# Redesigning a Minibinder Against a Recombinase Family Protein

The target is a recombinase family protein from Pseudomonadota; the sequence shown may be one domain of it.

Target sequence: MAIFGYGRVSTAQQDTENQRLELEQAGWTFDFWFTDVVSGKTPAMQRKAFSELLGKIRDDETLVVAKLDRLGRDAIDVLQTVRVLSDRGIRVIIHQLGNTDLTSAVGKLLLSMLAAVAEMERDLLIERTQAGLTRAKAEGRKLG

Starting binder: SRRLIRLFEELIDQARRNPDSDAGSEKYWDFVESLLAWPAEVIGEDNPVIAEIRELLRRLRSQ

Computed backbone of the complex, before any changes:
Amino acid sequence: MAIFGYGRVSTAQQDTENQRLELEQAGWTFDFWFTDVVSGKTPAMQRKAFSELLGKIRDDETLVVAKLDRLGRDAIDVLQTVRVLSDRGIRVIIHQLGNTDLTSAVGKLLLSMLAAVAEMERDLLIERTQAGLTRAKAEGRKLG
Amino acid sequence: SRRLIRLFEELIDQARRNPDSDAGSEKYWDFVESLLAWPAEVIGEDNPVIAEIRELLRRLRSQ
Repeated sequence: MAIFGYGRVSTAQQDTENQRLELEQAGWTFDFWFTDVVSGKTPAMQRKAFSELLGKIRDDETLVVAKLDRLGRDAIDVLQTVRVLSDRGIRVIIHQLGNTDLTSAVGKLLLSMLAAVAEMERDLLIERTQAGLTRAKAEGRKLG
Repeated sequence: SRRLIRLFEELIDQARRNPDSDAGSEKYWDFVESLLAWPAEVIGEDNPVIAEIRELLRRLRSQ
């Protein structure tokens, strides 16, 4: 029953070692440690090292990350990633949130929060698109 | 929308109703405030919903 750690940085590999050290100082011992040097805008399932981790990790094993944003590019991506891991029986631990296990009662509250944030993110994008179209029409892009 | 605000209100209400929850402790309030950091990062620190939740937490913590 292995414990996996995952880190993501945009630039320097030193930062992933700091993420690992922070987690180890909190008491975690990793059987496997995976890192990506990639933009946070890259969807989780397209990240090379994360994809390799997903191919190696088994049910009843544990994934530990420092923050939620390691698990996706945006709220929707994080929610989808967590659902995939949870459906596979993989325990997901978020250190920043008090080492919260997403299968716990507090973890279910966090998933509800994530879903609410993802909904708001989508609603904001729709509002911006509609406002832009409304302004364009009102400003005389009418009619040739 | 107001869903996120309601979730934070429910979290605080549940803690206050349960005497074993230690709702007055710094540990609990630090955890509750940490739950806001990620939504603020995602939808923007300037979003009015985030500002409203921060004010709610500030008022309740000072009680």

Every structure and every effect on binding given here is presumably a reasonable guess by a predictive model, not a measurement.

## 1. L7F, F31W, S34Y and V42L

If you make L7F, F31W, S34Y and V42L in this binder, predicted binding to the target stays about where it was. The parent, here the starting design, is kept. Position 7 lies in the binder's first helix and the other three in its second. Neither design has a placement on the target that the model trusts, so no contact can be read, and none explains the result.

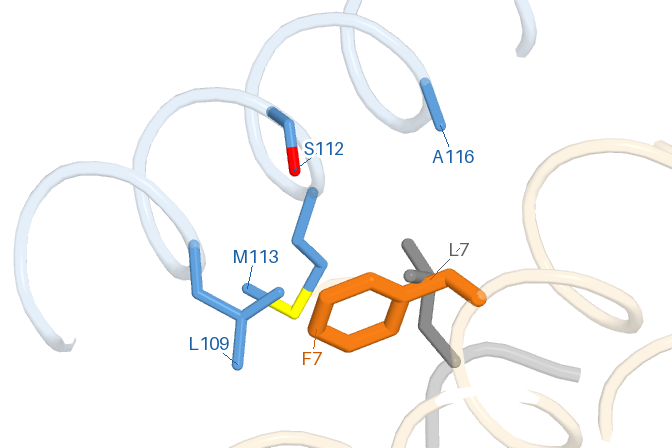
Close-up of L7F near the target's Leu109, Ser112, Met113 and Ala116, with the old side chain gray, the new one orange and the target's residues blue. Each close-up shows one of several predicted models, with close polar atoms joined by dashes; the text goes by what most predictions agree on, which may be fewer bonds.

## 2. L7N and E41S

L7N and E41S in the binder, when compared with the parent, produce looser predicted binding. The parent stays. L7N replaces a greasy side chain in helix 1 with a polar amide, and E41S removes a negative charge from helix 2. The docking is still too uncertain to show what either residue touches, so the cause stays open.

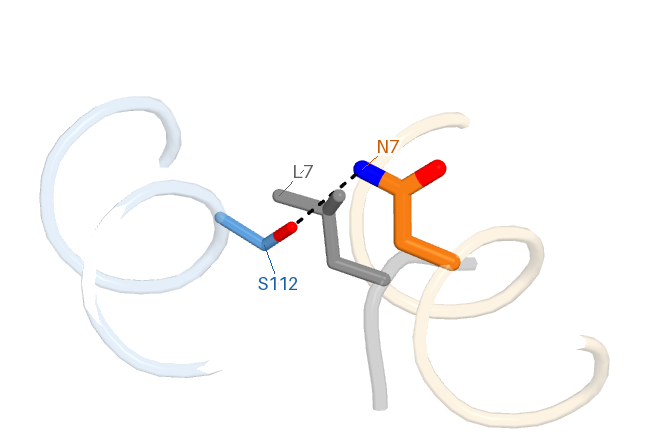
Close-up of L7N near the target's Ser112, with the old binder laid onto the new pose.

## 3. L35F and I43L

Entry note: the L35F and I43L variant of this binder is predicted to bind the target more tightly than the parent, and becomes the new parent. Both swaps are in helix 2, and a dependable pose now appears. Phe35 lies against the target's Leu97, Thr100, Val106, Leu110 and Met113, while Leu43 meets its Val117 and Met120. A likely reason is that the large, nonpolar Phe35 suits this mostly nonpolar surface, though the two swaps are not tested apart.

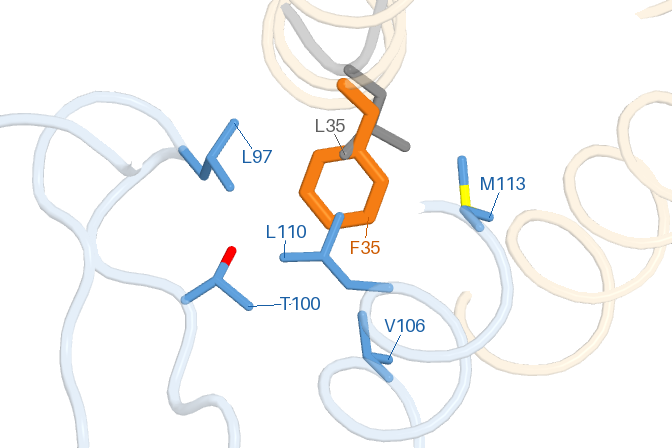
Close-up of L35F near the target's Leu97, Thr100, Val106, Leu110 and Met113.

## 4. L4F, L7P, E10Q and V42L

The L4F, L7P, E10Q and V42L mutant should bind the target far less avidly than the parent, by prediction, so the parent stays. In the parent, Leu4 nestles among the target's Met113, Ala116, Val117 and Met120; Leu7 covers Ser112 and Met113; Glu10 rests on Leu109; and Val42 touches Val117 and Glu121. The variant loses its trusted pose. Proline fits poorly inside a helix, so L7P may be a cause, but four swaps came together.

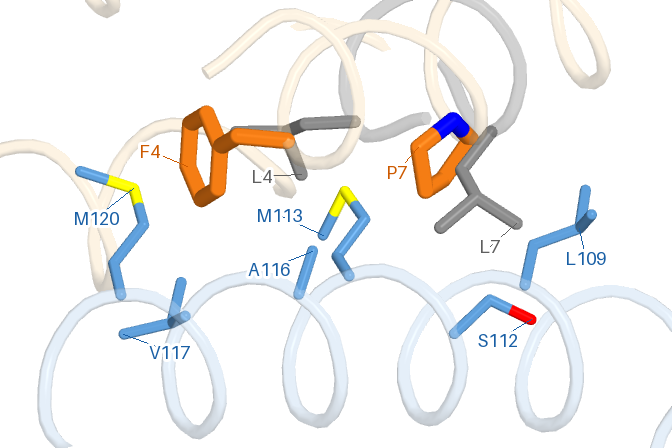
Close-up of L4F and L7P near the target's Leu109, Ser112, Met113, Ala116, Val117 and Met120.

## 5. R3K, L7R, F31L and V42I

R3K, L7R, F31L and V42I in the binder: predicted to weaken binding to the target greatly. The parent stays. There, Arg3 lies on the target's Ala116 and pairs its charge with Glu119, Leu7 covers Ser112 and Met113, Phe31 sits on Leu97 and Gly98, and Val42 meets Val117 and Glu121. None of these contacts can be relied on in the variant. L7R is the most drastic change in character, and its charge probably sits badly beside Met113, but no swap is isolated.

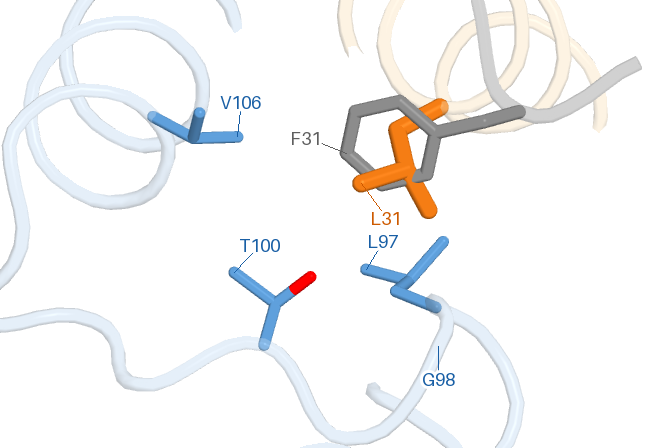
Close-up of F31L near the target's Leu97, Gly98, Thr100 and Val106.

## 6. L4D and L7A

With L4D and L7A, the predicted hold of the binder on the target loosens greatly, and the parent stays. Both swaps are in helix 1. Leu4 had filled a spot between the target's Met113, Ala116, Val117 and Met120, and Leu7 had covered Ser112 and Met113; afterwards the model commits to no placement. Asp4 would bring a negative charge to a nonpolar patch, and Ala7 is much smaller than leucine. Either could plausibly contribute.

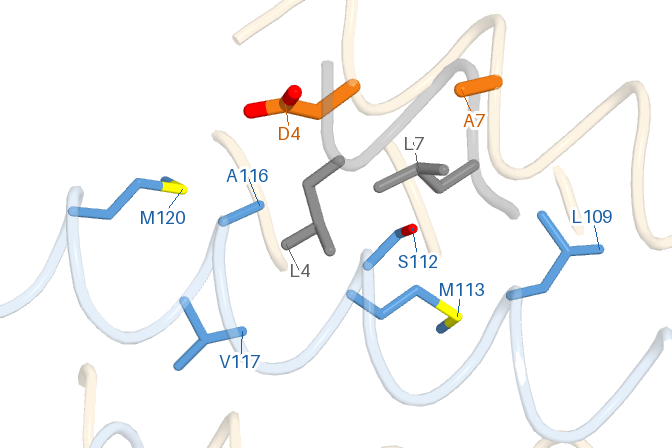
Close-up of L4D and L7A near the target's Leu109, Ser112, Met113, Ala116, Val117 and Met120, with the variant laid onto the earlier design's pose.

## 7. L4N and F31M

If you make L4N and F31M in this binder, predicted binding to the target goes down sharply. The parent stays. Leu4's contacts with the target's Met113, Ala116, Val117 and Met120 can no longer be placed with confidence, nor can those of Phe31 with Leu97 and Gly98. Asn4 is polar where the surroundings are nonpolar, which may matter, though F31M changed at the same time.

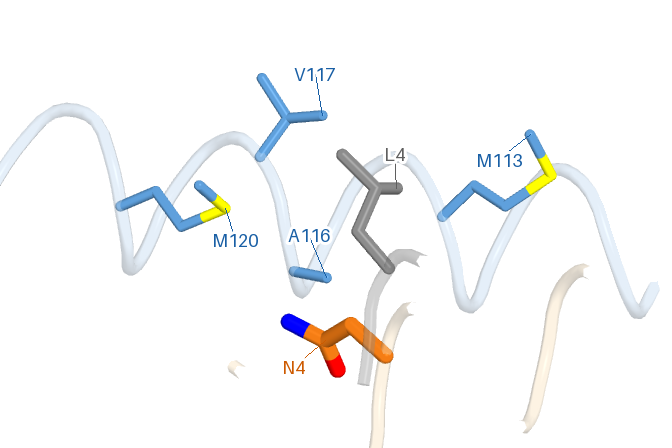
Close-up of L4N near the target's Met113, Ala116, Val117 and Met120, with the variant laid onto the earlier design's pose.

## 8. E10K and L43I

E10K and L43I in the binder, when compared with the parent, produce looser predicted binding, so the parent stays. E10K reverses the charge of a helix 1 residue that had rested on the target's Leu109. L43I restores the starting residue in helix 2, where Leu43 had touched Val117 and Met120. The variant has no reliable pose, so the contacts cannot say which swap matters more.

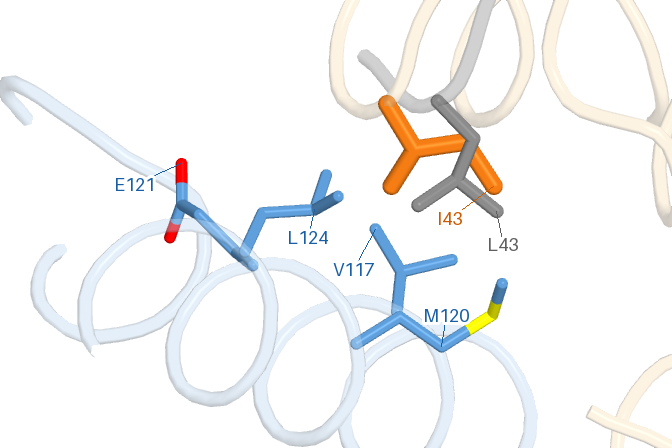
Close-up of L43I near the target's Val117, Met120, Glu121 and Leu124.

## 9. W38Y and V42Q

Entry note: the W38Y and V42Q variant of this binder is predicted to bind the target more tightly than the parent, and it replaces the parent. In helix 2, Trp38 had touched the target's Ala75, Leu114 and Val117. Tyr38 instead reaches Leu68, Asp69, Ala75 and Leu114, and its side chain hydrogen-bonds to the backbone of Ala75. Gln42 keeps Val117 but loses Glu121, while the binder's Pro39 gains Met113. Tyrosine's smaller ring may fit better here, but V42Q shares the credit.

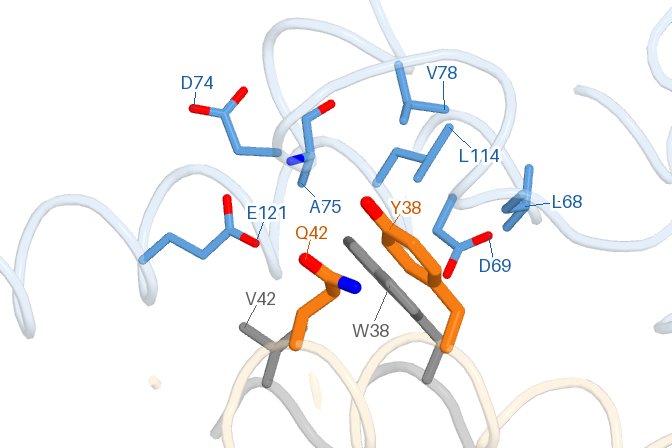
Close-up of W38Y and V42Q near the target's Leu68, Asp69, Asp74, Ala75, Val78, Leu114 and Glu121.

## 10. K27R and F31I

The K27R and F31I mutant should bind the target far less avidly than the parent, by prediction. The parent stays. Lys27 had no steady contact, whereas Arg27's side chain hydrogen-bonds to the backbone of the target's Gly98. Phe31 had sat on Val106; Ile31 only grazes Leu97 and Thr100. Elsewhere, Tyr38 lets go of Asp69 and Pro39 of Met113. The lost nonpolar contact probably outweighs the new hydrogen bond.

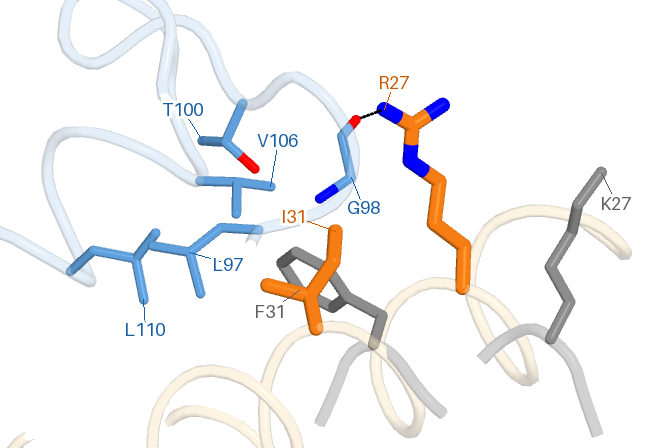
Close-up of F31I and K27R near the target's Leu97, Gly98, Thr100, Val106 and Leu110.

## 11. D30G, S34N, E41A and A51V

D30G, S34N, E41A and A51V in the binder: predicted to strengthen binding to the target. This variant becomes the parent. Ser34 had only brushed the target's Gln96 and Leu97; Asn34's side chain hydrogen-bonds to the backbone of Gln96. Glu41 had placed its negative charge near the target's Asp69, and Ala41 removes that likely repulsion. Positions 30 and 51, the latter in helix 3, have no steady contact before or after. Gln42 also gains a hydrogen bond to Glu121. The swaps' shares cannot be separated.

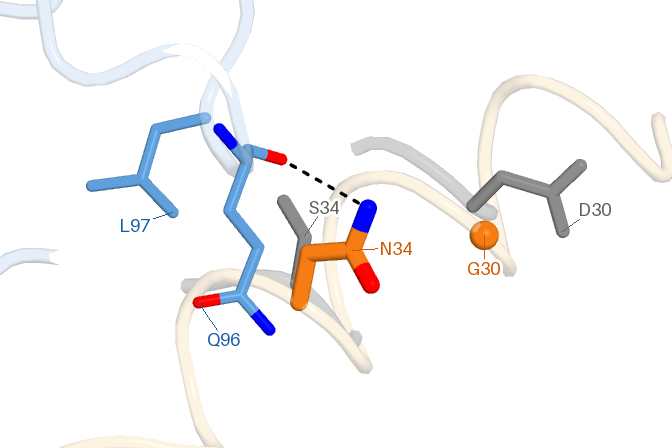
Close-up of S34N and D30G near the target's Gln96 and Leu97.

## 12. L11E and F31I

With L11E and F31I, the predicted hold of the binder on the target loosens greatly, and the parent stays. Glu11 still lies on the target's Leu109, as Leu11 did, and Ile31 keeps Val106 while adding Leu97. Around them, Phe35 trades Leu109 for Leu68, Phe8 gains Met113, Tyr28 gains Val106, and Tyr38 and Pro39 both lose Met113. A charge against nonpolar Leu109 is a plausible cause, since the contact list alone looks balanced.

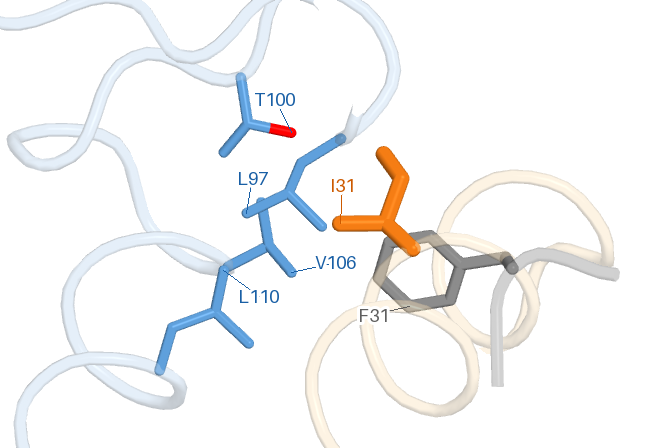
Close-up of F31I near the target's Leu97, Thr100, Val106 and Leu110.

## 13. Q14K and L57I

If you make Q14K and L57I in this binder, predicted binding to the target stays about the same, and the parent is kept. Gln14, late in helix 1, had no steady contact; Lys14 just grazes the target's Leu109. Position 57, in helix 3, touches nothing steadily in either form. Swaps away from the contact surface would be expected to matter little.

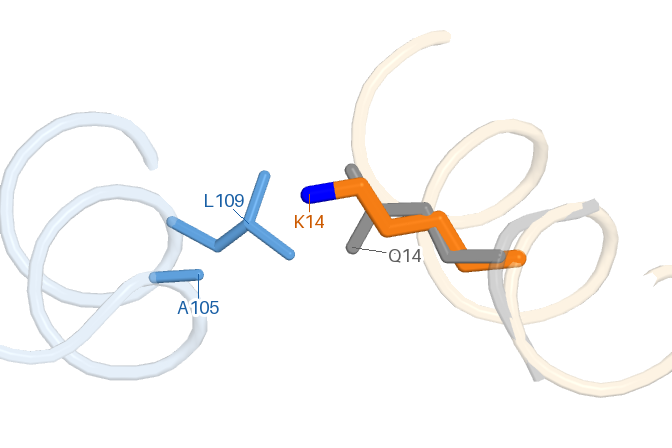
Close-up of Q14K near the target's Ala105 and Leu109.

## 14. F31I and P39A

F31I and P39A in the binder, when compared with the parent, produce tighter predicted binding, and this variant becomes the parent. Phe31 had sat on the target's Val106; Ile31 settles on Leu97, Gly98 and Leu110. Pro39 had covered Met113 and Val117, while Ala39 only skims Val117. Phe8 and Leu11 gain Met113 and Glu10 gains Leu109, but Phe35 loses Leu109, Tyr38 loses Met113 and Gln42 loses its hydrogen bond to Glu121. These mixed changes do not settle why the pair helps.

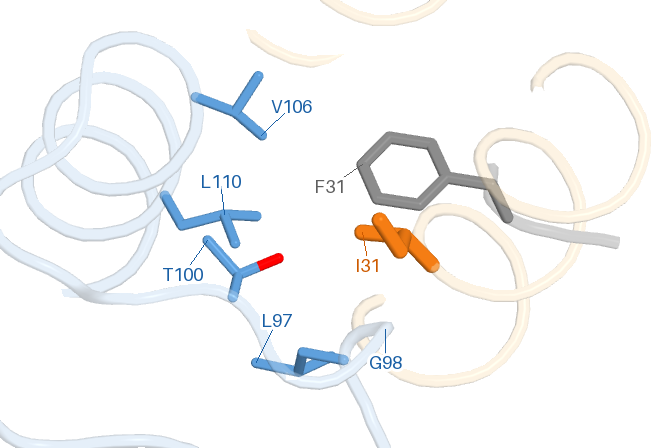
Close-up of F31I near the target's Leu97, Gly98, Thr100, Val106 and Leu110.

## 15. L7Y and Y38I

Entry note: the L7Y and Y38I variant of this binder is predicted to bind the target far less tightly than the parent, which stays. Tyr7 keeps Leu7's contacts with the target's Leu109, Ser112 and Met113, and its side chain adds a hydrogen bond to the backbone of Leu109. Ile38 keeps Leu68 but exchanges Asp69 and Leu114 for Leu97 and Met113. Nearby, Glu10 loses Leu109, and Leu11 loses both Leu109 and Met113. Losing the aromatic ring at 38 may hurt, but L7Y could contribute too.

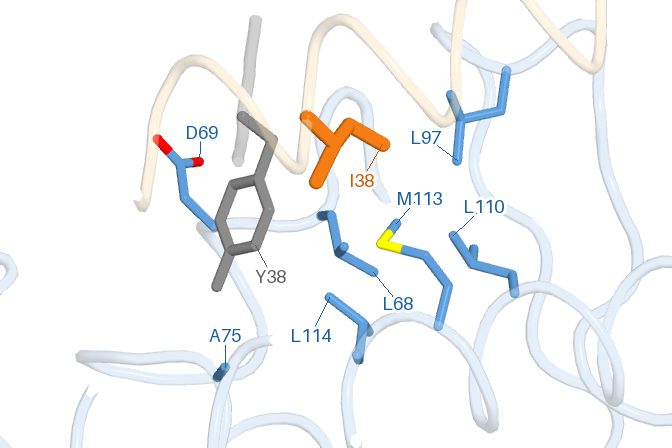
Close-up of Y38I near the target's Leu68, Asp69, Ala75, Leu97, Leu110, Met113 and Leu114.

## 16. E10L, L11V, Y28L and F35V

The E10L, L11V, Y28L and F35V mutant should bind the target less avidly than the parent, by prediction. The parent stays. Phe35 had spanned the target's Leu68, Leu97, Met113, Leu114 and Val117; Val35 keeps only Met113. Leu10 loses Leu109 and Leu28 loses Val106, while Val11 holds both Leu109 and Met113. Valine is much smaller than phenylalanine, which probably explains the thinner contact at 35, though not necessarily the whole result.

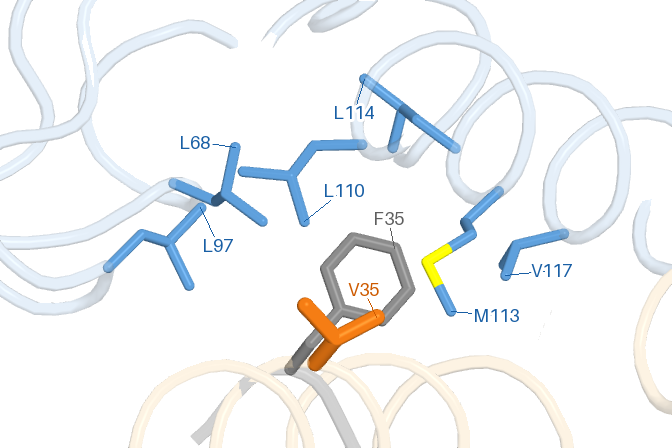
Close-up of F35V near the target's Leu68, Leu97, Leu110, Met113, Leu114 and Val117.

## 17. L7P and F35H

L7P and F35H in the binder: predicted to weaken binding to the target greatly. The parent stays. Leu7 had covered the target's Leu109, Ser112 and Met113, and Phe35 had spanned Leu68, Leu97, Met113, Leu114 and Val117. Neither new residue has a trusted placement. Histidine is more polar than phenylalanine and probably suits that nonpolar group less well, while proline may disturb helix 1; the two effects are not separated.

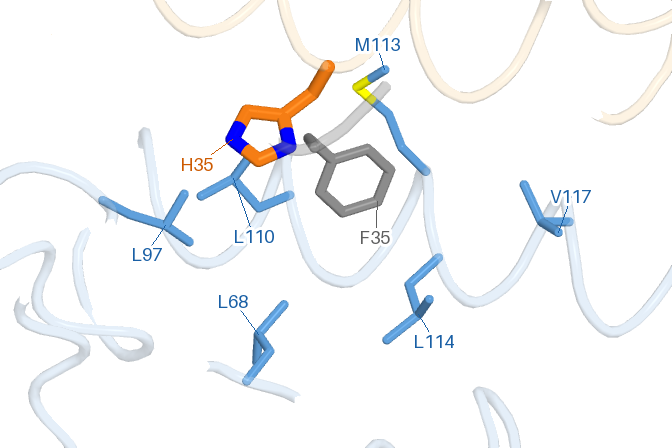
Close-up of F35H near the target's Leu68, Leu97, Leu110, Met113, Leu114 and Val117.

## 18. E26R and Y38F

With E26R and Y38F, the predicted hold of the binder on the target is about unchanged, and the parent stays. Position 26 has no steady contact in either form. Phe38 keeps Tyr38's contacts with the target's Leu68, Asp69 and Leu114, and adds Ala75 and Val78. The likely reading is that the aromatic ring matters more at 38 than the hydroxyl.

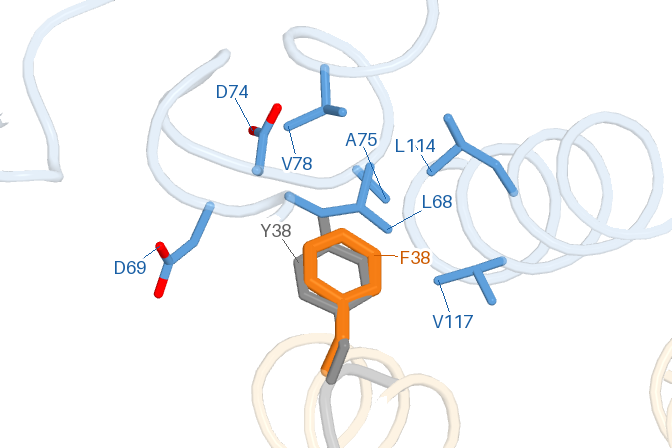
Close-up of Y38F near the target's Leu68, Asp69, Asp74, Ala75, Val78, Leu114 and Val117.

## The best design

The overall best is the F31I and P39A variant, which also carries the swaps kept before it. Its pose is confident, and its predicted binding is far better than the starting design's.

Best binder: SRRLIRLFEELIDQARRNPDSDAGSEKYWGIVENFLAYAAAQLGEDNPVIVEIRELLRRLRSQ

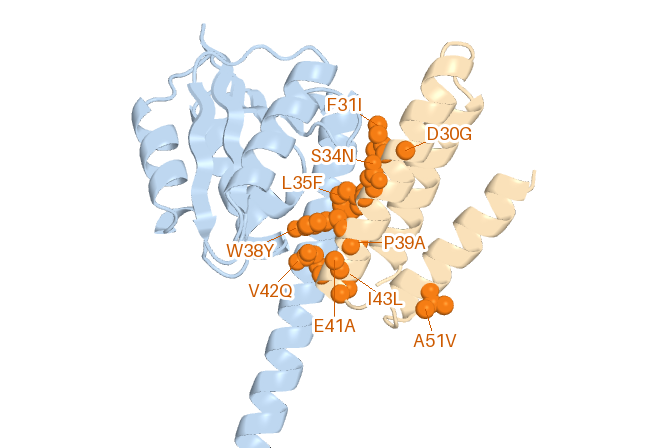
The whole final complex, with the target pale blue, the binder pale orange and the side chains that differ from the start shown as orange spheres.

## What this target wants from a binder

The predictions favor two binder helices laid against a largely nonpolar surface. In helix 1, Leu4 and Leu7 face the target's Met113 and its neighbors, and Leu11 joins them at Leu109 and Met113. Polar or charged replacements at 4 and 7 always came with weaker predicted binding, as did L11E and, both times, proline at 7. Every one of those tests included another swap, so the pattern is suggestive rather than proven.

In helix 2, position 35 favors a large, nonpolar aromatic: Phe35 arrived with a gain, and valine and histidine each came with a loss. Position 38 favors an aromatic ring, with tyrosine and phenylalanine about equal. Leucine at 43 suits the target's Val117 and Met120, though its reversal to isoleucine was tested only alongside E10K. Asn34 offers a side-chain hydrogen bond to the backbone of Gln96, and a neutral residue at 41 avoids crowding Asp69 with like charge; both rest on one combined gain.

Position 31 calls for caution. Isoleucine is in the best design, yet it also appeared in two much weaker variants, so its value may depend on its partners. Above all, the predictions advise against placing charge, polarity or a helix-breaking proline where leucines meet the nonpolar patch around Met113.